Side-chain replacements in a nanobody directed at ParE

The target was the plasmid stabilization system protein ParE, a member of a family of toxins from bacterial toxin–antitoxin modules. The site examined spanned a helical face near the N-terminus, the adjoining β-strands and a loop, and it presented both charged and hydrophobic side chains.

Target sequence: MNYRIELAATAKADIRETTRWLRDEASQAVADRWLAGLDKAMATLASCPLLCPVAAENDKFDVEIRELLHGRKKNKYRIIFTIRDDQVFILYVRHVVRDEIEPETAP

Starting nanobody sequence: QVQLQESGGGLVQPGGSLRLSCAASGDTSRILIMGWYRQSPGKQRELVATITSGDITDHVYSVKGRFTISRENAKNAWYLQMNSLKPEDTGVYYCHAIDLRLAESWGQGTQVTVSS

Backbone model:
Amino acid sequence: MNYRIELAATAKADIRETTRWLRDEASQAVADRWLAGLDKAMATLASCPLLCPVAAENDKFDVEIRELLHGRKKNKYRIIFTIRDDQVFILYVRHVVRDEIEPETAP
Amino acid sequence: QVQLQESGGGLVQPGGSLRLSCAASGDTSRILIMGWYRQSPGKQRELVATITSGDITDHVYSVKGRFTISRENAKNAWYLQMNSLKPEDTGVYYCHAIDLRLAESWGQGTQVTVSS
């Protein structure tokens, strides 16, 4: 049971935006703790990623997507990923309060 | 491997418009996520907008309402319509793709300069 964890550029962008926001609105220490916790959560996907439920947006993607919830109460995040062969590919890291991803969203 | 080619960059006055195009070629895999990133002088490359094969779009806050990502299903091509351009939008714009094999590809970049 040996999945490789990879971050897509989209997920890296999400993480960068979230850490910047946490630093500005709270502190660098809060941002650092959040990132460390996220890293641990993502690492759990190396063993049993198929235990994570299919994401609500799944029918809007050409591949099966799943989610791992991370965090507590108002600081929960969705780690959105897909699995191919022995790879877990993390596509997004989104705050749960954010609206679902919708097709054809106008700017 | 997918190869990406940007076009449409250039010099424009503040308040002006540009349309960037990205064309994909090479291996005939289906593209899952298409995107635009930019890099301003002295800064890290940042996401601007994405669109999925299911037409889910996302734009960063600083460009929302001014920039629109779109795609052409039949052509493996996507676009960034940039309106109401500001000097802060100056930078090198890169197109990006994630295909169904989960391979990521980047274009070479196209310069956008917004100045008086």

Residues were numbered sequentially along each chain, without an antibody numbering scheme. All structures and effects reported here came from computational prediction, and real binding may differ. Each round altered the template, meaning the best design up to that point, and was judged against it. Replacements always refer to the nanobody.

1. The first replacement, I98G, removed a CDR3 side chain that rested against ParE Phe89. The variant was predicted to bind worse and was set aside. It could not be placed on the target with confidence, so its contacts were unknown. Glycine probably gave up hydrophobic contact with the aromatic ring, and may also have loosened the loop.

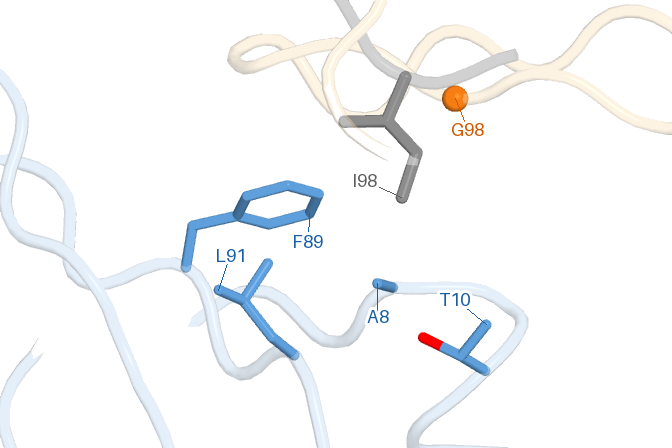
I98G near ParE Phe89 and Leu91, with the old side chain in gray, the new one in orange and target residues in blue. Throughout, dashed lines are the polar contacts of just the one model drawn; a bond that most other predictions lack is treated as absent in the text.

2. S53A and L100M were introduced together. Ser53 in CDR2 had formed a hydrogen bond with ParE Asp62, and Leu100 in CDR3 had lain against the same residue. The pair was expected to reduce affinity, leaving the template unchanged. No reliable binding mode emerged. Loss of the serine hydroxyl was a plausible cause, but its effect could not be separated from that of the more flexible methionine.

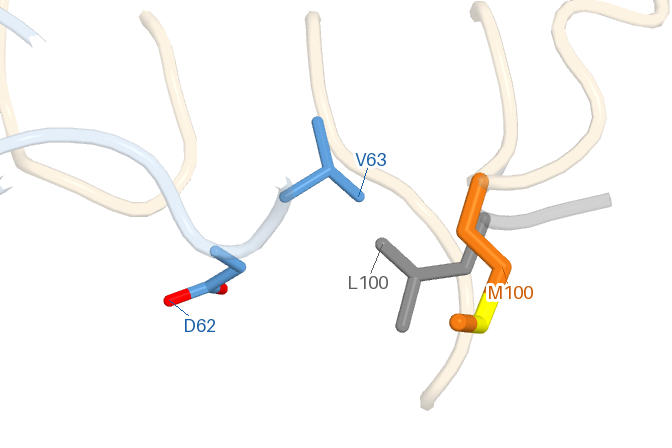
Overlay of L100M beside ParE Asp62 and Val63.

3. Asp58 in CDR2, which formed salt bridges with ParE Arg94 and Arg98, underwent the replacement D58L. Worse binding was predicted, and aspartate was retained. The position of the variant on ParE was uncertain. Leucine resembles aspartate in shape but has no charge, so it presumably left the arginines without a partner.

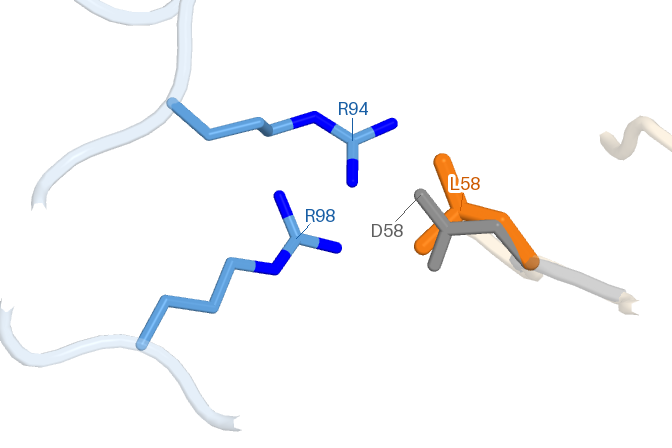
Overlay of D58L facing ParE Arg94 and Arg98.

4. D55F placed an aromatic ring at a CDR2 position where aspartate had made no consistent contact with the target. This replacement was expected to reduce affinity and was not kept. The model gave no dependable complex, and the known contacts did not explain the result. A bulky hydrophobic group may have been hard to accommodate in this turn.

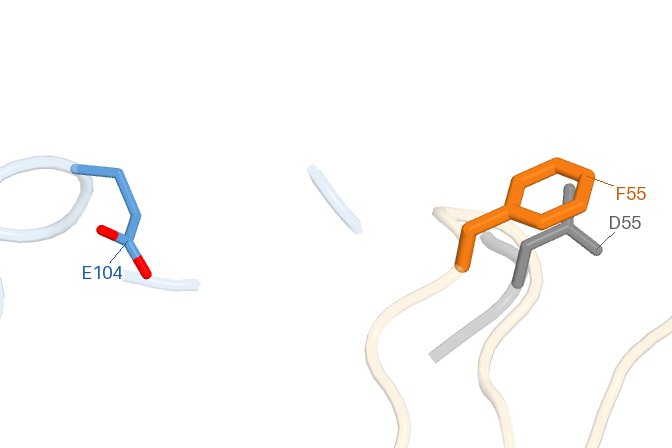
Close-up of D55F with ParE Glu104.

5. In CDR3, L102H altered a leucine that lay across ParE Thr82, Arg84 and Phe89. The histidine variant was predicted to bind worse, so the starting design remained the template. Its binding mode was unresolved. A flat, polar ring probably fitted this strand surface less well than a compact aliphatic side chain.

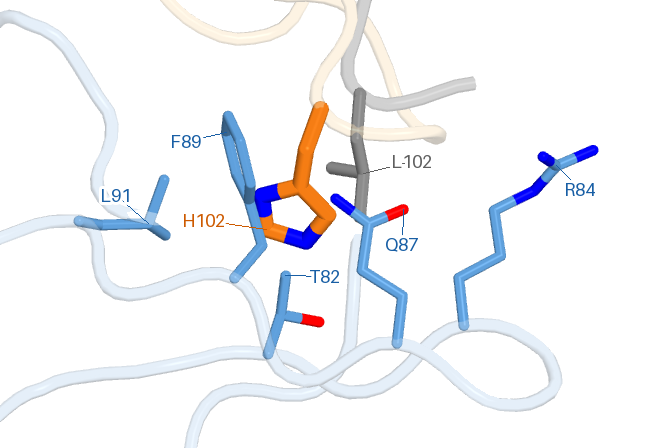
Overlay of L102H against ParE Thr82, Arg84 and Phe89.

6. I56L exchanged one isomer for another in CDR2, where Ile56 had touched ParE Lys60. The replacement was expected to enhance affinity greatly, and the variant became the template. Leu56 reached ParE Glu57 as well as Lys60. Elsewhere, nanobody Thr50 gained a hydrogen bond to ParE Tyr92, and nanobody Ser53 gained one to the backbone of ParE Asp62. Moving the branch point away from the main chain probably let the side chain lie along the aliphatic portions of Glu57 and Lys60, seating CDR2 more closely.

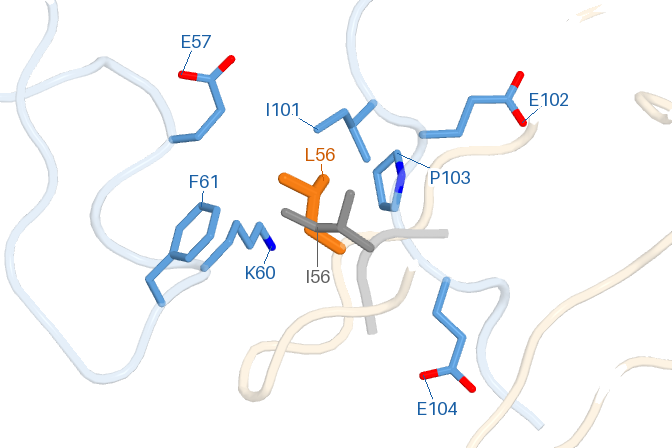
Close-up of I56L with ParE Glu57, Lys60 and Phe61.

7. L102Y returned to the CDR3 leucine that contacted ParE Thr82, Arg84 and Phe89. Reduced affinity was expected, and the template kept its leucine. Tyrosine preserved those contacts and added a hydrogen bond to Thr82, but nanobody Ile98 and Glu104 both lost touch with ParE Phe89. The larger ring appeared to displace its neighbours, at a cost that the new bond did not repay.

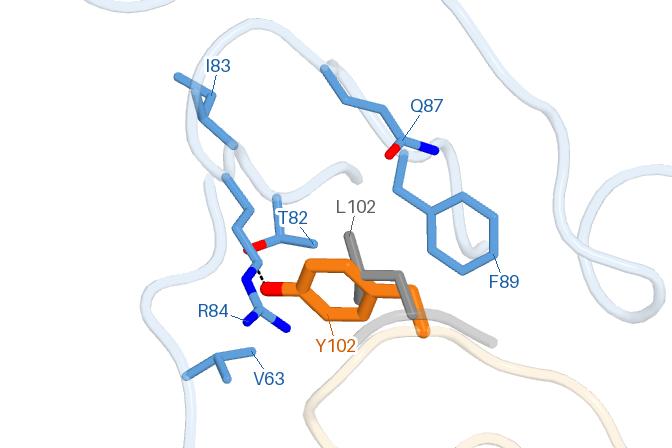
Close-up of L102Y with ParE Thr82, Arg84 and Phe89.

8. D55G deleted the side chain of Asp55 in CDR2, which still had no lasting contact with ParE. The variant was predicted to bind about as well as the template and was not adopted. Gly55 formed a main-chain hydrogen bond with the backbone of ParE Glu104, without evident benefit. The carboxylate therefore seemed dispensable, which suggested that the difficulty in round 4 lay with the added phenylalanine.

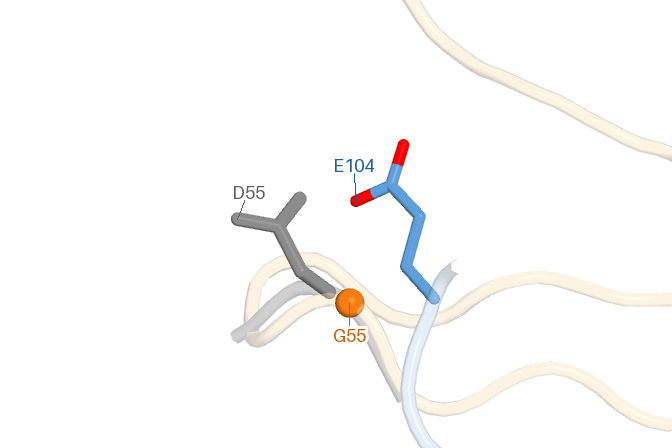
Close-up of D55G with ParE Glu104.

9. The replacement L56P was made at the CDR2 leucine that lay against ParE Glu57 and Lys60. Far worse binding was predicted, and the variant was discarded. No trustworthy placement was obtained. Proline has little reach, lacks an amide hydrogen and restricts the main chain, so it could have both removed the contacts and distorted CDR2.

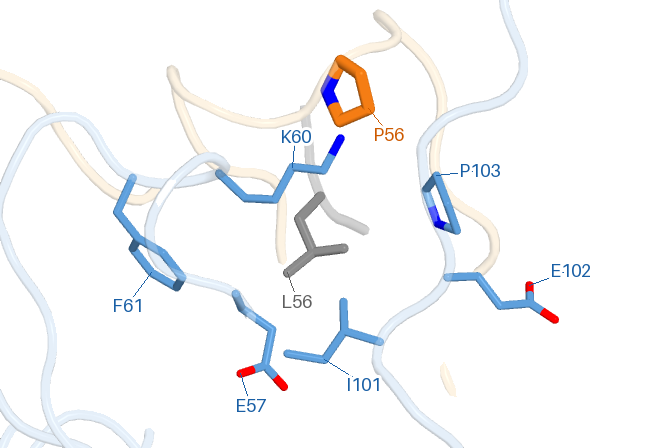
Overlay of L56P near ParE Glu57, Lys60 and Phe61.

10. L56M offered an unbranched side chain to the same partners, ParE Glu57 and Lys60. Little change in affinity was expected, and leucine stayed in the template. Met56 kept both contacts and extended to ParE Phe61, while hydrogen bonds from nanobody Thr50 to ParE Tyr92 and from the nanobody Arg45 backbone to ParE Arg16 disappeared. The gains and losses may have cancelled. Like leucine, methionine is hydrophobic and lacks a β-branch, which probably suited this position.

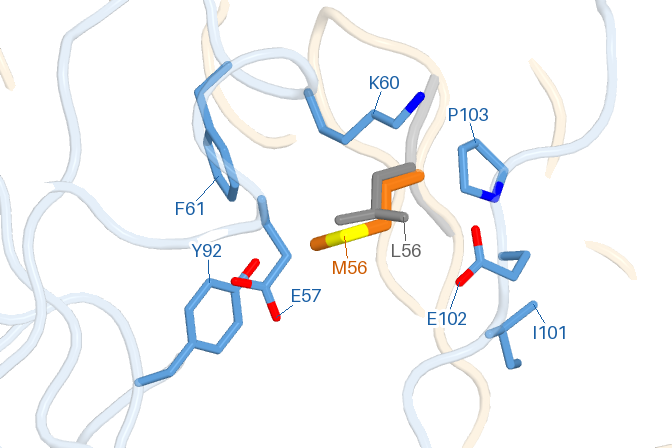
Close-up of L56M with ParE Glu57, Lys60 and Phe61.

11. D58N converted the CDR2 carboxylate paired with ParE Arg94 into an amide. This was expected to reduce affinity sharply, and the template was left as it stood. The complex could not be modelled with confidence. Since asparagine preserves size and polarity, the result, together with round 3, pointed to the negative charge as the property that mattered.

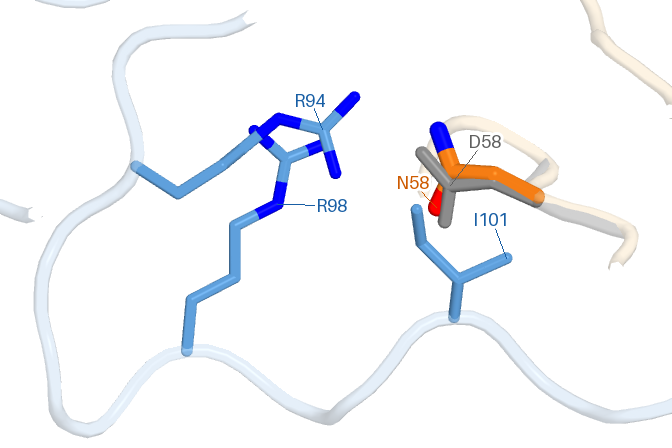
Overlay of D58N facing ParE Arg94 and Arg98.

12. D55K and L56I were combined in CDR2. Asp55 had no stable partner, whereas Leu56 contacted ParE Glu57 and Lys60. The double variant was predicted to bind much worse and was dropped. Its orientation on ParE remained uncertain. Restoring isoleucine undid the replacement from round 6 and probably contributed, although the effect of the lysine was not isolated.

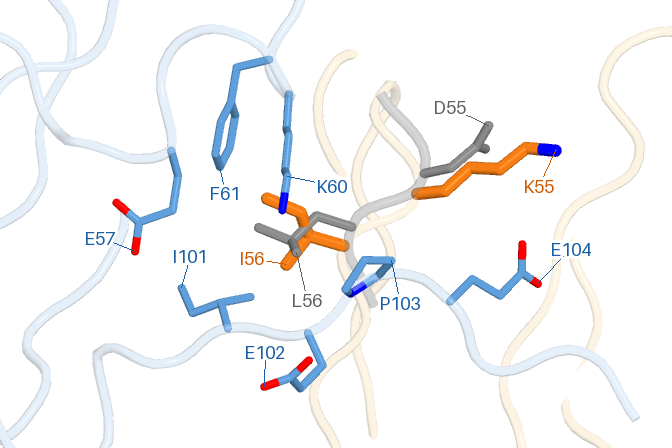
Close-up of D55K and L56I with ParE Glu57, Lys60 and Glu104.

13. A103R lengthened and charged a CDR3 side chain that had not consistently touched the target. The variant was predicted to bind better and became the new template. Arg103 likewise made no persistent contact, so the interface offered no direct explanation. An influence on the conformation of the loop was possible.

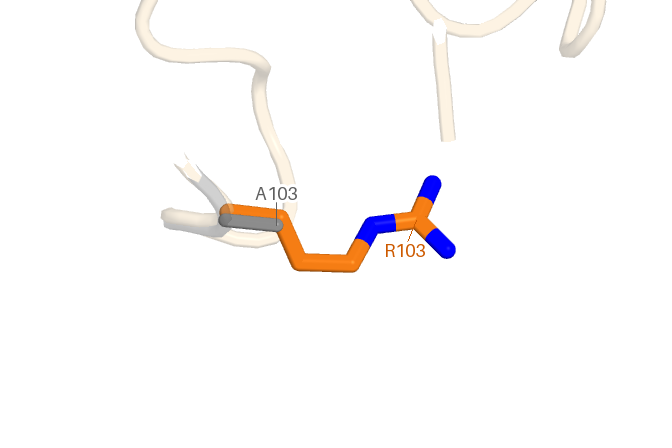
Close-up of A103R, with no ParE residue near enough to be drawn.

14. L100T and R101E changed adjacent CDR3 residues. Leu100 had touched ParE Asp62 and made a hydrogen bond through its backbone to ParE Arg84, while Arg101 had lain against Arg84, bringing like charges together. Jointly the replacements were expected to enhance affinity, and both entered the template. Thr100 now contacted ParE Val63 and Glu101 rested against Arg84, although nanobody Gln44 lost its hydrogen bond to ParE Arg16. Relief of charge repulsion was a reasonable explanation, but no salt bridge was seen and neither replacement was tested alone.

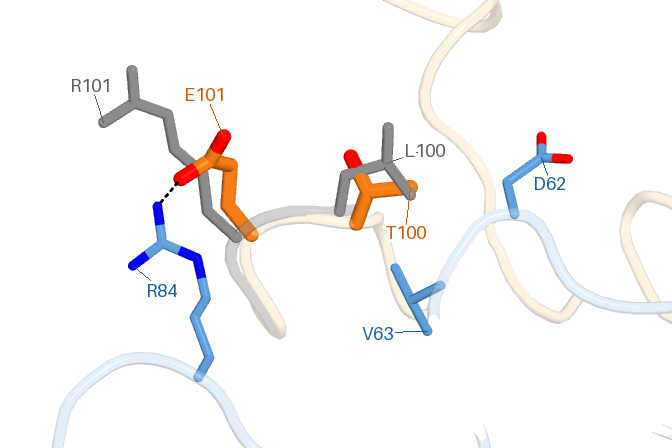
Close-up of L100T and R101E with ParE Asp62, Val63 and Arg84.

15. E104F was made at a CDR3 glutamate that contacted ParE Ala8 and Phe89 and formed a hydrogen bond with the backbone of ParE Ala9. A large reduction in affinity was expected, and the replacement was rejected. The nanobody adopted a different orientation, with Phe104 against ParE Ile5, Leu7 and Met42. Phenylalanine could not supply the hydrogen bond, which had probably helped to anchor the original arrangement.

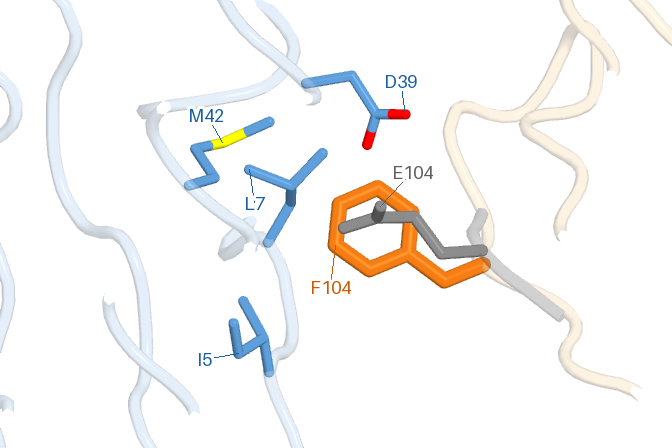
Overlay of E104F with ParE Ile5, Leu7 and Met42.

16. S53W and G54H enlarged neighbouring CDR2 residues. Ser53 had lain against ParE Asp62 and bonded to its backbone, and Gly54 had shared a main-chain hydrogen bond with ParE Lys60. The variant was predicted to bind far worse and was not carried forward. The binding mode changed, leaving Trp53 without a consistent contact and His54 against ParE Leu7. The closely fitted turn probably lacked room for the rings, although their separate effects were unknown.

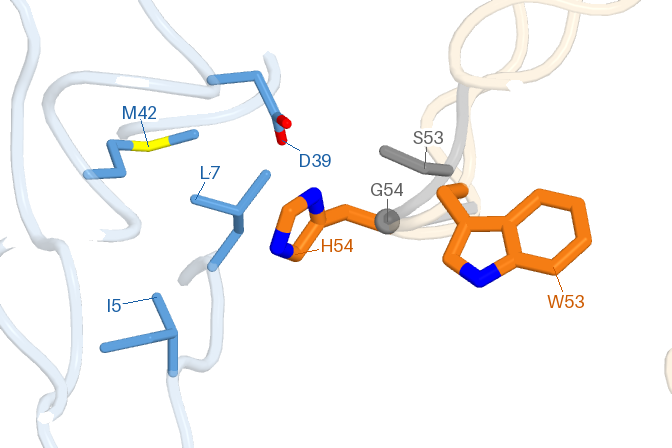
Overlay of S53W and G54H with ParE Ile5, Leu7 and Met42.

The best design overall came from round 14 and carried I56L, L100T, R101E and A103R. It was predicted to bind far better than the starting nanobody, and its interface was modelled with confidence.

Final nanobody sequence: QVQLQESGGGLVQPGGSLRLSCAASGDTSRILIMGWYRQSPGKQRELVATITSGDLTDHVYSVKGRFTISRENAKNAWYLQMNSLKPEDTGVYYCHAIDTELRESWGQGTQVTVSS

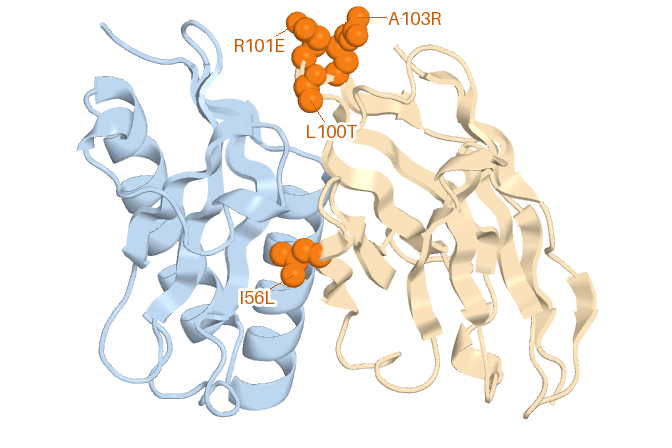
The whole final complex, with ParE in pale blue, the nanobody in pale orange and the side chains that differ from the start as orange spheres.

Taken together, the predictions favored a CDR2 fitted closely to the ParE segment from Glu57 to Asp62. This called for leucine or methionine at nanobody position 56 and a negative charge at 58, opposite ParE Arg94. Small residues at 53 and 54 also appeared preferable, although these were changed only in combinations. In CDR3, the predictions favored leucine at 102 over ParE Thr82, Arg84 and Phe89, and glutamate at 104 bonded to the backbone of ParE Ala9. Isoleucine was preferred to glycine at 98, even though its contact with Phe89 did not persist in the final model. Thr100 and Glu101 were favored as a pair, and Arg103 for reasons that remained unclear.

The remaining interface was never varied. Nanobody Leu32 and Ile33 covered ParE Phe61, Val63, Leu91 and Tyr92, while nanobody Tyr37, Leu47, His96 and Trp106 met the helix around ParE Ala9 and Ala13. The changes that the predictions advised against were neutralizing position 58, placing proline or isoleucine at 56, crowding positions 53 to 55 with large side chains, and introducing aromatic rings at 102 or 104.